# Mutations in a minibinder against a Paenibacillus acetyltransferase

Target, an acetyltransferase from Paenibacillus: MNPILIDFPTSVETERLVMRMAQQGDGPMMSETINASLDELRAWMSWAQSPHSVEQAELNSRESAIRFLKREKLRFVALEKASGQMAACVGLHHIDWNARAFEIGYWADSRRAGNGYVTEAVAAICGFAFVHLEARRLEIRCDRLNARSRAIPEKLGFRLEGILQQSELSADRTEWRDMCVYAKLKADPSS

Starting binder: MTIRIRVSESTADKFKEQYEAFNPDYSVTLRKDKDGNLWAEITSSSSSSDDDDDASSDDDDDDLA

Backbone model:
Amino acid sequence: MNPILIDFPTSVETERLVMRMAQQGDGPMMSETINASLDELRAWMSWAQSPHSVEQAELNSRESAIRFLKREKLRFVALEKASGQMAACVGLHHIDWNARAFEIGYWADSRRAGNGYVTEAVAAICGFAFVHLEARRLEIRCDRLNARSRAIPEKLGFRLEGILQQSELSADRTEWRDMCVYAKLKADPSS
Amino acid sequence: MTIRIRVSESTADKFKEQYEAFNPDYSVTLRKDKDGNLWAEITSSSSSSDDDDDASSDDDDDDLA
């Protein structure tokens, strides 16, 4: 079946979060969140090397909505219910619809870090993928040295399948980095 | 750790079944709140006392650059 024909929700709700696809008008919120978090993101994310303008963030938000509807990348903006402010971005990318394999990506607003929001959001995305996307494999990749990012799949019971040595350039492209590959698989009854 | 995720009546049983199948160290309890909304309460058998989730994992999201 063409994945554009697969019906599933464009939002997910947790105890503290409403997680929804990106939409027109998100640019100011996204720009502010990225720019407030640059010091924490710069070490790990290639796209976080310089501030993002409102126009750049608005374009990215509109492109994200288009890709969501095309089933190419399913990014959710996680909003704190209590304030309406962005807490994190969590989504599914590198999607193989035939294999039902998905990579989870995430980053947090550093001002709201330490509250368990990324763990809560990733747990919700796992449930979303199991129920609506018939996921067989969920994968998280993170820099071996990024202890905070590694804590998420470890806490959620992902298996560390391996460390791919020197498989990528660092975020600022000045050195090679090792990438952890964590996965959560549908249980095999014979094993 | 306890995480609560909103579910629908039509998908709640599938949510519990699939979530528990993918992680035997977790259990899912389905609970209704006072307004009749249905929640999946995910509980780990191994406890964690601190939140540690200011993480960033997605390095190939060129869409934000």

All structures and effects on binding here are a prediction model's estimates, not measurements.

## D51N and D54Y

The starting binder is the first template, the best design so far, on which each mutant is built and against which it is judged. Its loop residue D51 grazes target G114, N115, G116 and K155, while D54 forms a salt bridge with target R148. With D51N and D54Y present, the binder's predicted hold stays about the same. N51 remains peripheral, and Y54 packs against R148 without the charge pair, which suggests that the salt bridge is dispensable. The template stays.

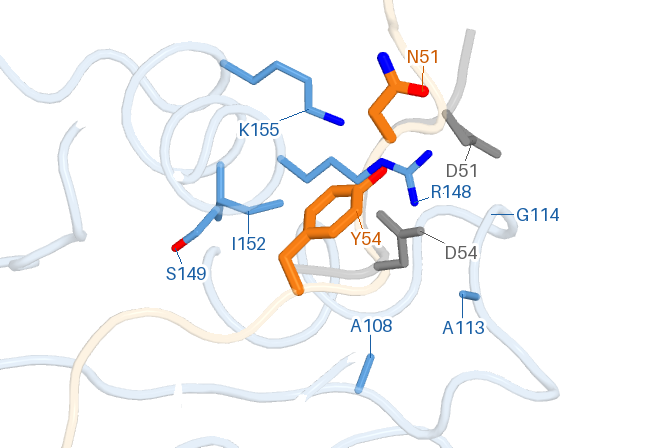
D51N and D54Y near target R148 and K155, with old side chains gray, new ones orange and target residues blue. The close-ups each come from a single predicted structure, whose polar contacts are dashed; the description keeps to bonds found in a majority of the models.

## D54I

This mutant puts a branched hydrocarbon in place of the aspartate paired with target R148. Its computed binding is on a par with the template's. I54 lies against target E40 and R148, so nonpolar contact may make up for the lost charge pair. The mutation is not kept.

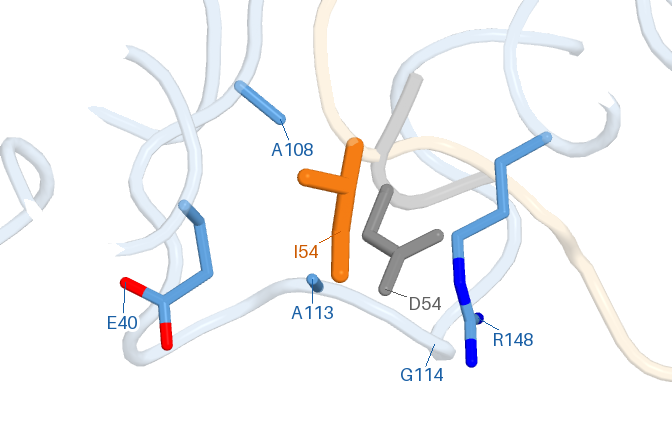
D54I beside target E40 and R148.

## R6A

R6, in the binder's first strand, meets target E13 through a backbone hydrogen bond, packing and a salt bridge. By the model's reckoning, R6A is a weaker binder than the template. A6 keeps the backbone bond and some packing, so the missing salt bridge is the likely cost. R6 stays.

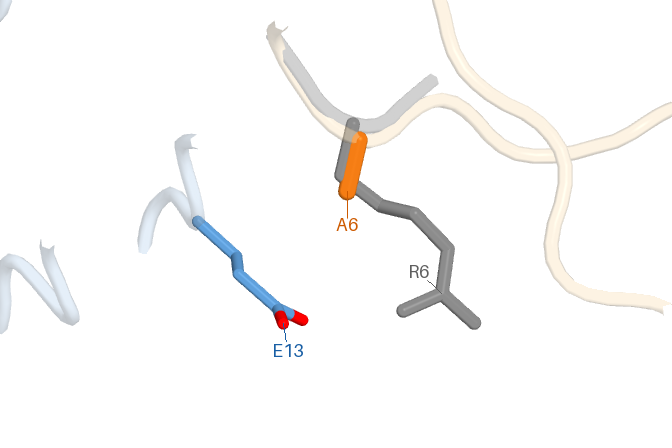
R6A opposite target E13.

## M1Q and Y19T

The binder's terminal M1 rests on target T119 and K155, and Y19, in its first helix, covers target G127 and F130. The predicted outcome for M1Q with Y19T is a loss against the template. Neither new residue keeps a steady contact, and binder I3 leaves target T119. Reduced nonpolar coverage is a plausible cause, though the two mutations cannot be separated. Both are dropped.

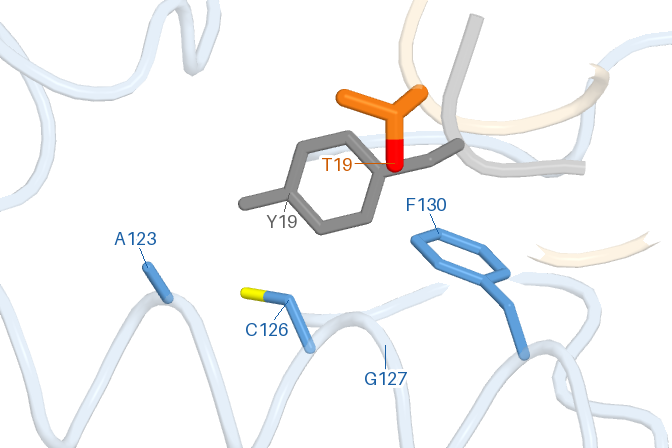
Y19T near target A123, C126, G127 and F130.

## F22V

F22, in the binder's first helix, sits against target F130, K184, L185 and K186. Introducing F22V impairs predicted binding. V22 reaches the same residues, but binder Y19 loses touch with target F130. The smaller valine probably fills this site less well and gives the neighboring ring less support. F22 is retained.

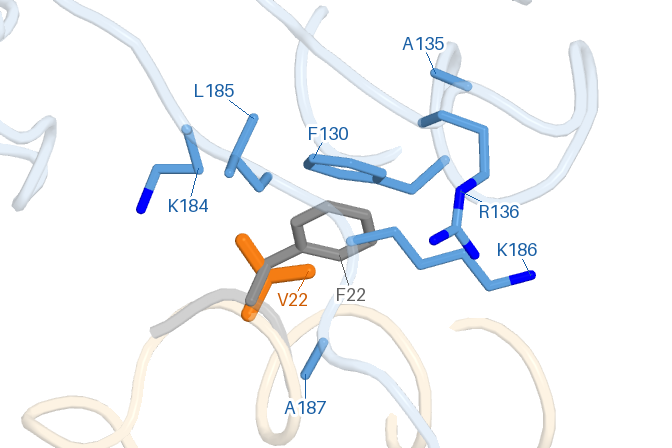
F22V among target F130, K184, L185 and K186.

## D53F

D53, in the binder's acidic tail, lies against target V118. With D53F in place, the modelled grip on the target holds about level. F53 only brushes target R148, so the ring apparently finds no pocket to fill. The template is unchanged.

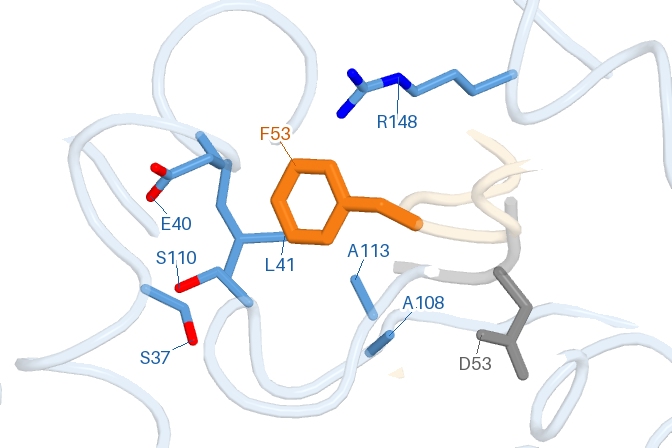
D53F near target A113 and R148, with the old binder laid onto the new pose.

## D59Y

Farther along the binder's tail, D59 has only slight contact with target E168. Predicted binding of the D59Y mutant comes out at parity with the template. Y59 settles against target R75, H93 and G105, while binder D58 comes near the like-charged target E168. The rearrangement may trade favorable contacts for repulsion, and the mutation is left behind.

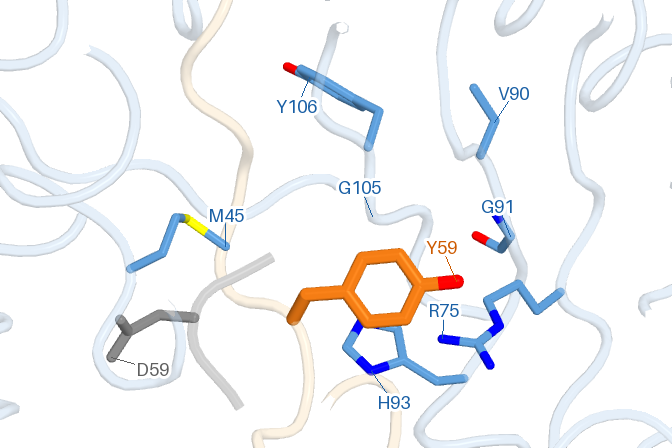
D59Y near target R75, H93 and G105.

## K14R and W39H

Binder K14, in the first helix, packs against target V131, hydrogen-bonds to its backbone and pairs with target E134. W39, in the binder's third strand, lies over target E13, T14 and E15. The model rates the K14R and W39H mutant a far weaker binder than the template. It cannot place this mutant reliably, so no new contacts can be read. The smaller histidine may cover the target strand poorly, or the arginine may fit badly, but neither is tested alone. Both are discarded.

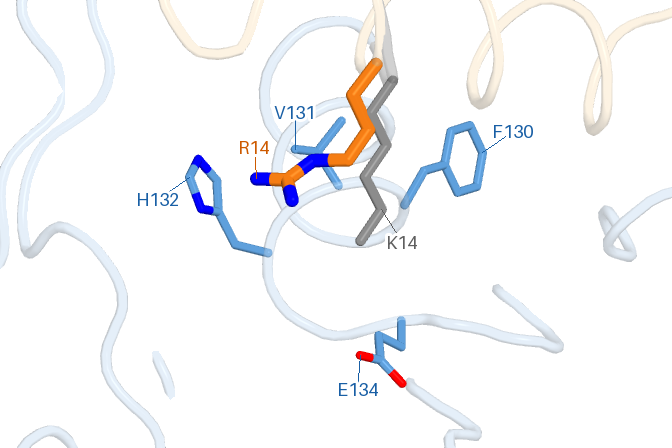
K14R near target V131 and E134.

## I5M

I5, in the binder's first strand, touches target A124. Relative to the template, the computed outcome for I5M is a loss. M5 still reaches A124, but binder K14 loses its hydrogen bond to target V131 and binder Y19 leaves target F130. A flexible, unbranched methionine may support the strand and adjacent helix less well than isoleucine. I5 stays.

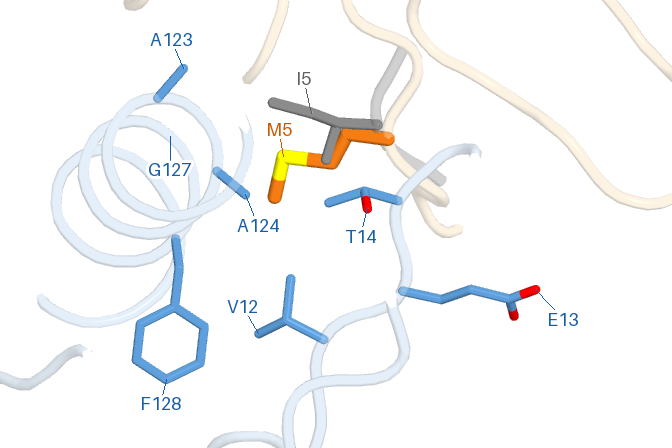
I5M near target A123 and A124.

## L64M

Near the binder's C terminus, L64 contacts target W47, N60 and W107. L64M has essentially no effect on predicted binding. M64 packs against target M30, I34 and W47, and its backbone hydrogen-bonds to N60. One set of largely nonpolar contacts seems to replace another, and the template stands.

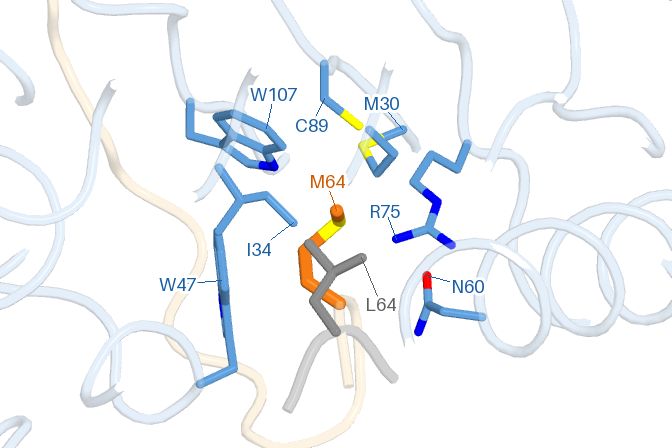
L64M among target M30, I34, W47, N60 and W107.

## A65V

The binder's last residue, A65, just reaches target W47 and H52. Given A65V, the hold on the target is expected to stay much as it is. V65 packs against target I34, W47, H52 and N60, with a backbone hydrogen bond to N60. These added contacts may count for little on a mobile chain end. The mutation is not carried forward.

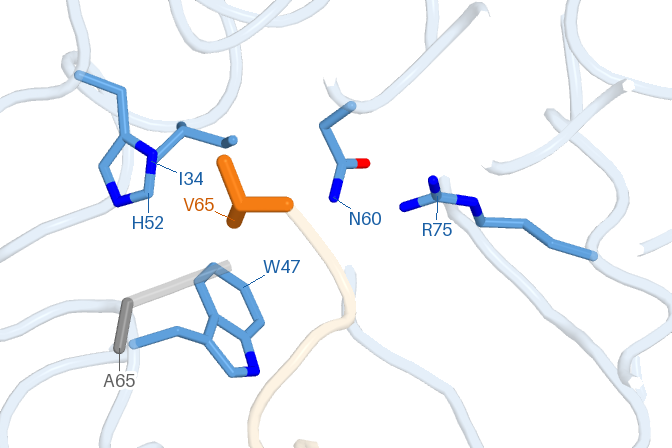
A65V near target I34, W47, H52 and N60, with the old binder laid onto the new pose.

## Q18L

Q18, in the binder's first helix, skims target F130 and K186. For Q18L, the binding prediction is a gain over the template. L18 packs onto target F130 and V131, and binder A21 gains a backbone hydrogen bond with target A187. Leucine likely suits this hydrophobic patch better than a polar amide and helps seat the helix. This mutant becomes the template.

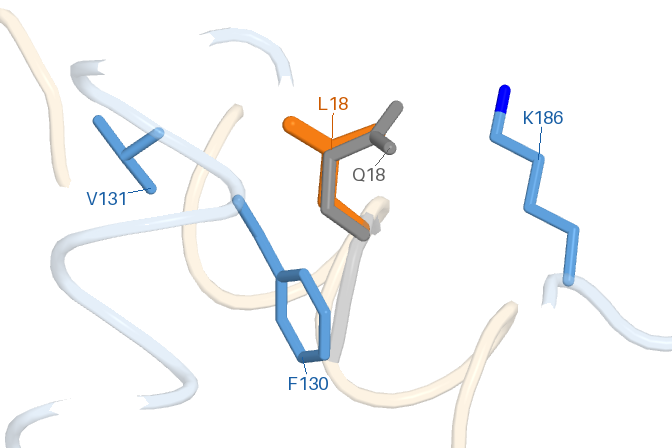
Q18L beside target F130, V131 and K186.

## N23S and Y26F

In the template, loop residue N23 packs against and hydrogen-bonds to target K184. Y26, in the binder's second strand, rests on target L156 and hydrogen-bonds to the backbone of target K155. In the model's estimate, N23S with Y26F makes a stronger binder. S23 keeps the bond to K184, F26 keeps L156 without the bond to K155, and binder Y19 now reaches target C126. The trimmer side chains may let the helix settle closer, though neither can be credited alone. Both enter the template.

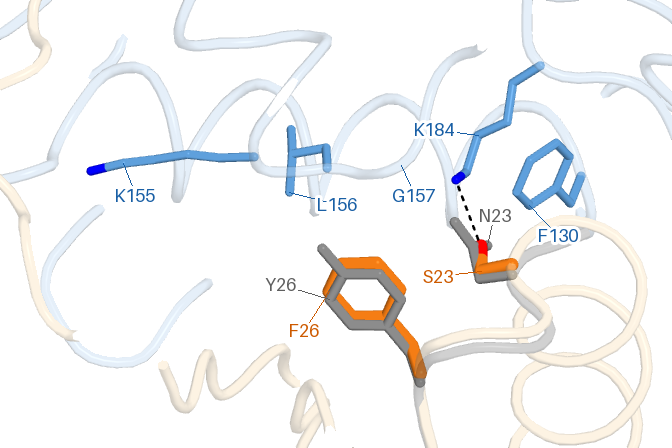
N23S and Y26F near target K155, L156 and K184.

## D52N

D52, in the binder's tail, makes glancing contact with target G114 and K155. With the template as the reference, the predicted result for D52N is a gain. N52 itself only grazes K155, so its own contacts do not explain this. Elsewhere, binder M1 regains target T119 and binder D60 moves away from target E168, perhaps easing repulsion. D52N joins the template.

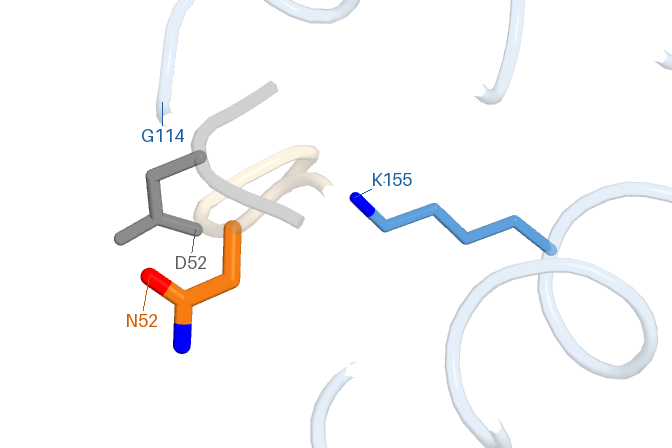
D52N near target G114 and K155.

## L18F

In the current template, helix residue L18 rests on target F130. Introducing L18F greatly impairs predicted binding. F18 contacts target C126, G127 and F130, but the binder shifts, and its M1, K14 and Y19 lose contacts with target T119, V131 and C126, respectively. The ring is probably too bulky to fit without displacing the helix. L18 stays.

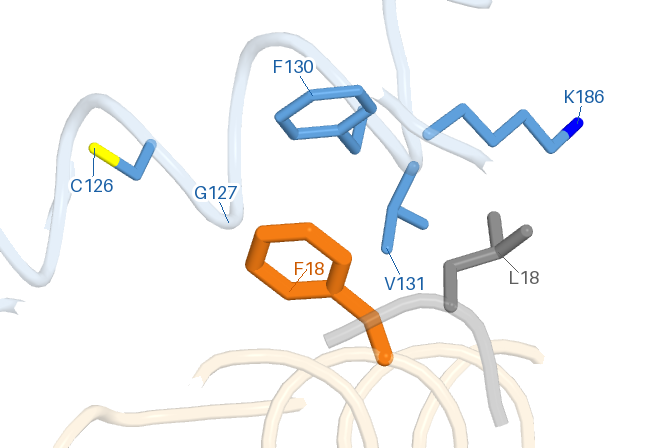
L18F against target C126, G127 and F130.

## S23N and F26Y

Binder S23 hydrogen-bonds to target K184, and F26 lies on target L156. With S23N and F26Y restoring the starting residues, the predicted hold loosens. N23 again packs against K184 and Y26 bonds to the K155 backbone, but the binder moves, separating its Y19 from target C126 and its A21 from target K186. Helix seating seems to matter more than the recovered hydrogen bond. The template keeps S23 and F26.

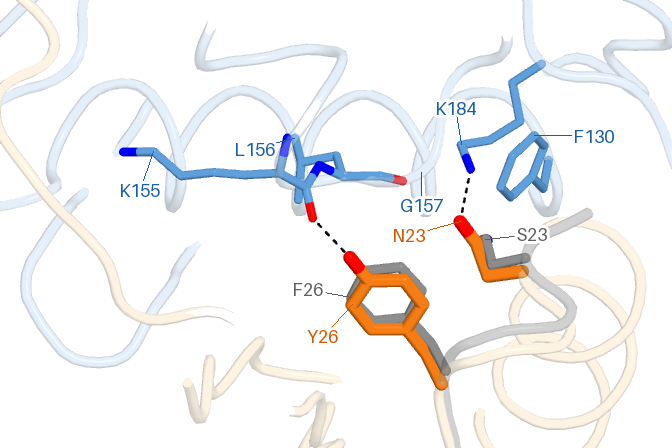
S23N and F26Y near target K155, L156 and K184.

## I5M in the current template

Binder I5 now touches both A123 and A124 of the target. Modelled binding for I5M shows a loss relative to this template. M5 contacts target T14 and A124 but no longer A123. The contact changes differ from those of the earlier I5M mutant, yet both results suggest that compact, beta-branched isoleucine fits this strand better. I5 is retained.

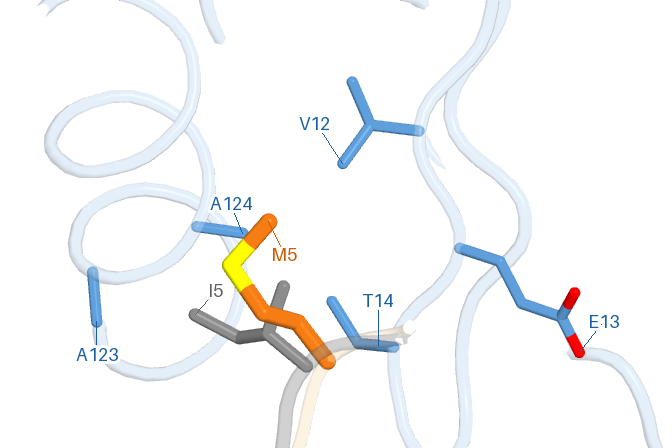
I5M near target T14, A123 and A124.

## D59E and D61E

In the binder's tail, D59 sits near the like-charged target E103, and D61 grazes target K73. By the model's reckoning, D59E with D61E binds about as well as the template. E59 packs against target G105 and hydrogen-bonds to the Y106 backbone, while E61 brushes target W47. Binder D63 gains polar contacts as binder A65 leaves W47, so the tail seems to rearrange without net benefit. Neither mutation is kept.

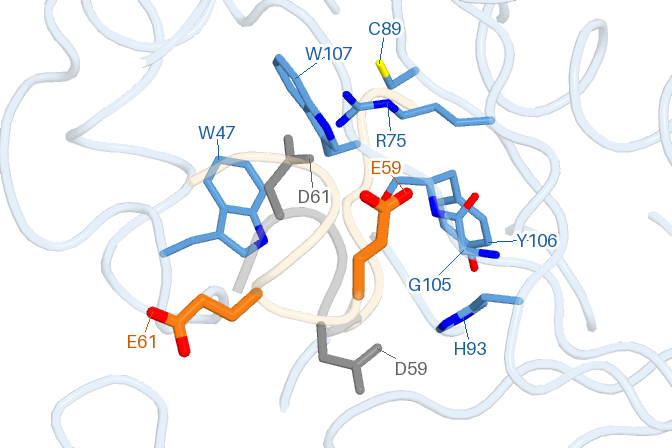
D59E and D61E near target W47, G105 and Y106.

## What the target wants from a binder

The best design carries Q18L, N23S, Y26F and D52N, and is predicted to bind far better than the starting binder, with a confidently modelled interface.

Final binder: MTIRIRVSESTADKFKELYEAFSPDFSVTLRKDKDGNLWAEITSSSSSSDDNDDASSDDDDDDLA

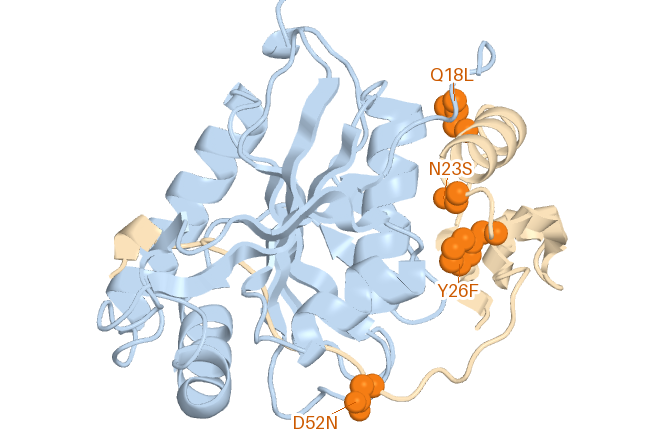
The final complex, with the target pale blue, the binder pale orange and side chains that differ from the start as orange spheres.

The predictions favor a binder that pairs with the target's strand and covers the adjacent helical surface. Binder R4 and R6 make backbone hydrogen bonds with target E15 and E13, and arginine at position 6 adds a salt bridge that appears to matter. Binder M1, I3 and I5 cover the target from T119 to A124, with isoleucine preferred to methionine at position 5.

Around target F130 and V131, the predictions favor nonpolar side chains of the right size: leucine at binder position 18, rather than glutamine or phenylalanine, and phenylalanine rather than valine at 22. Binder F15 and Y19 extend this packing over target G127. Serine at 23 and phenylalanine at 26 are favored as a pair, facing target K184 and L156. Replacing M1 with Y19, or K14 with W39, is disfavored in the combinations tried, although the individual contributions are unresolved.

The acidic tail makes many modelled contacts, but they change readily, and adding hydrophobic bulk there brings no predicted gain. Its one favored change is the neutral asparagine at 52. Above all, the predictions argue against crowding or hollowing out the helix face that meets target F130.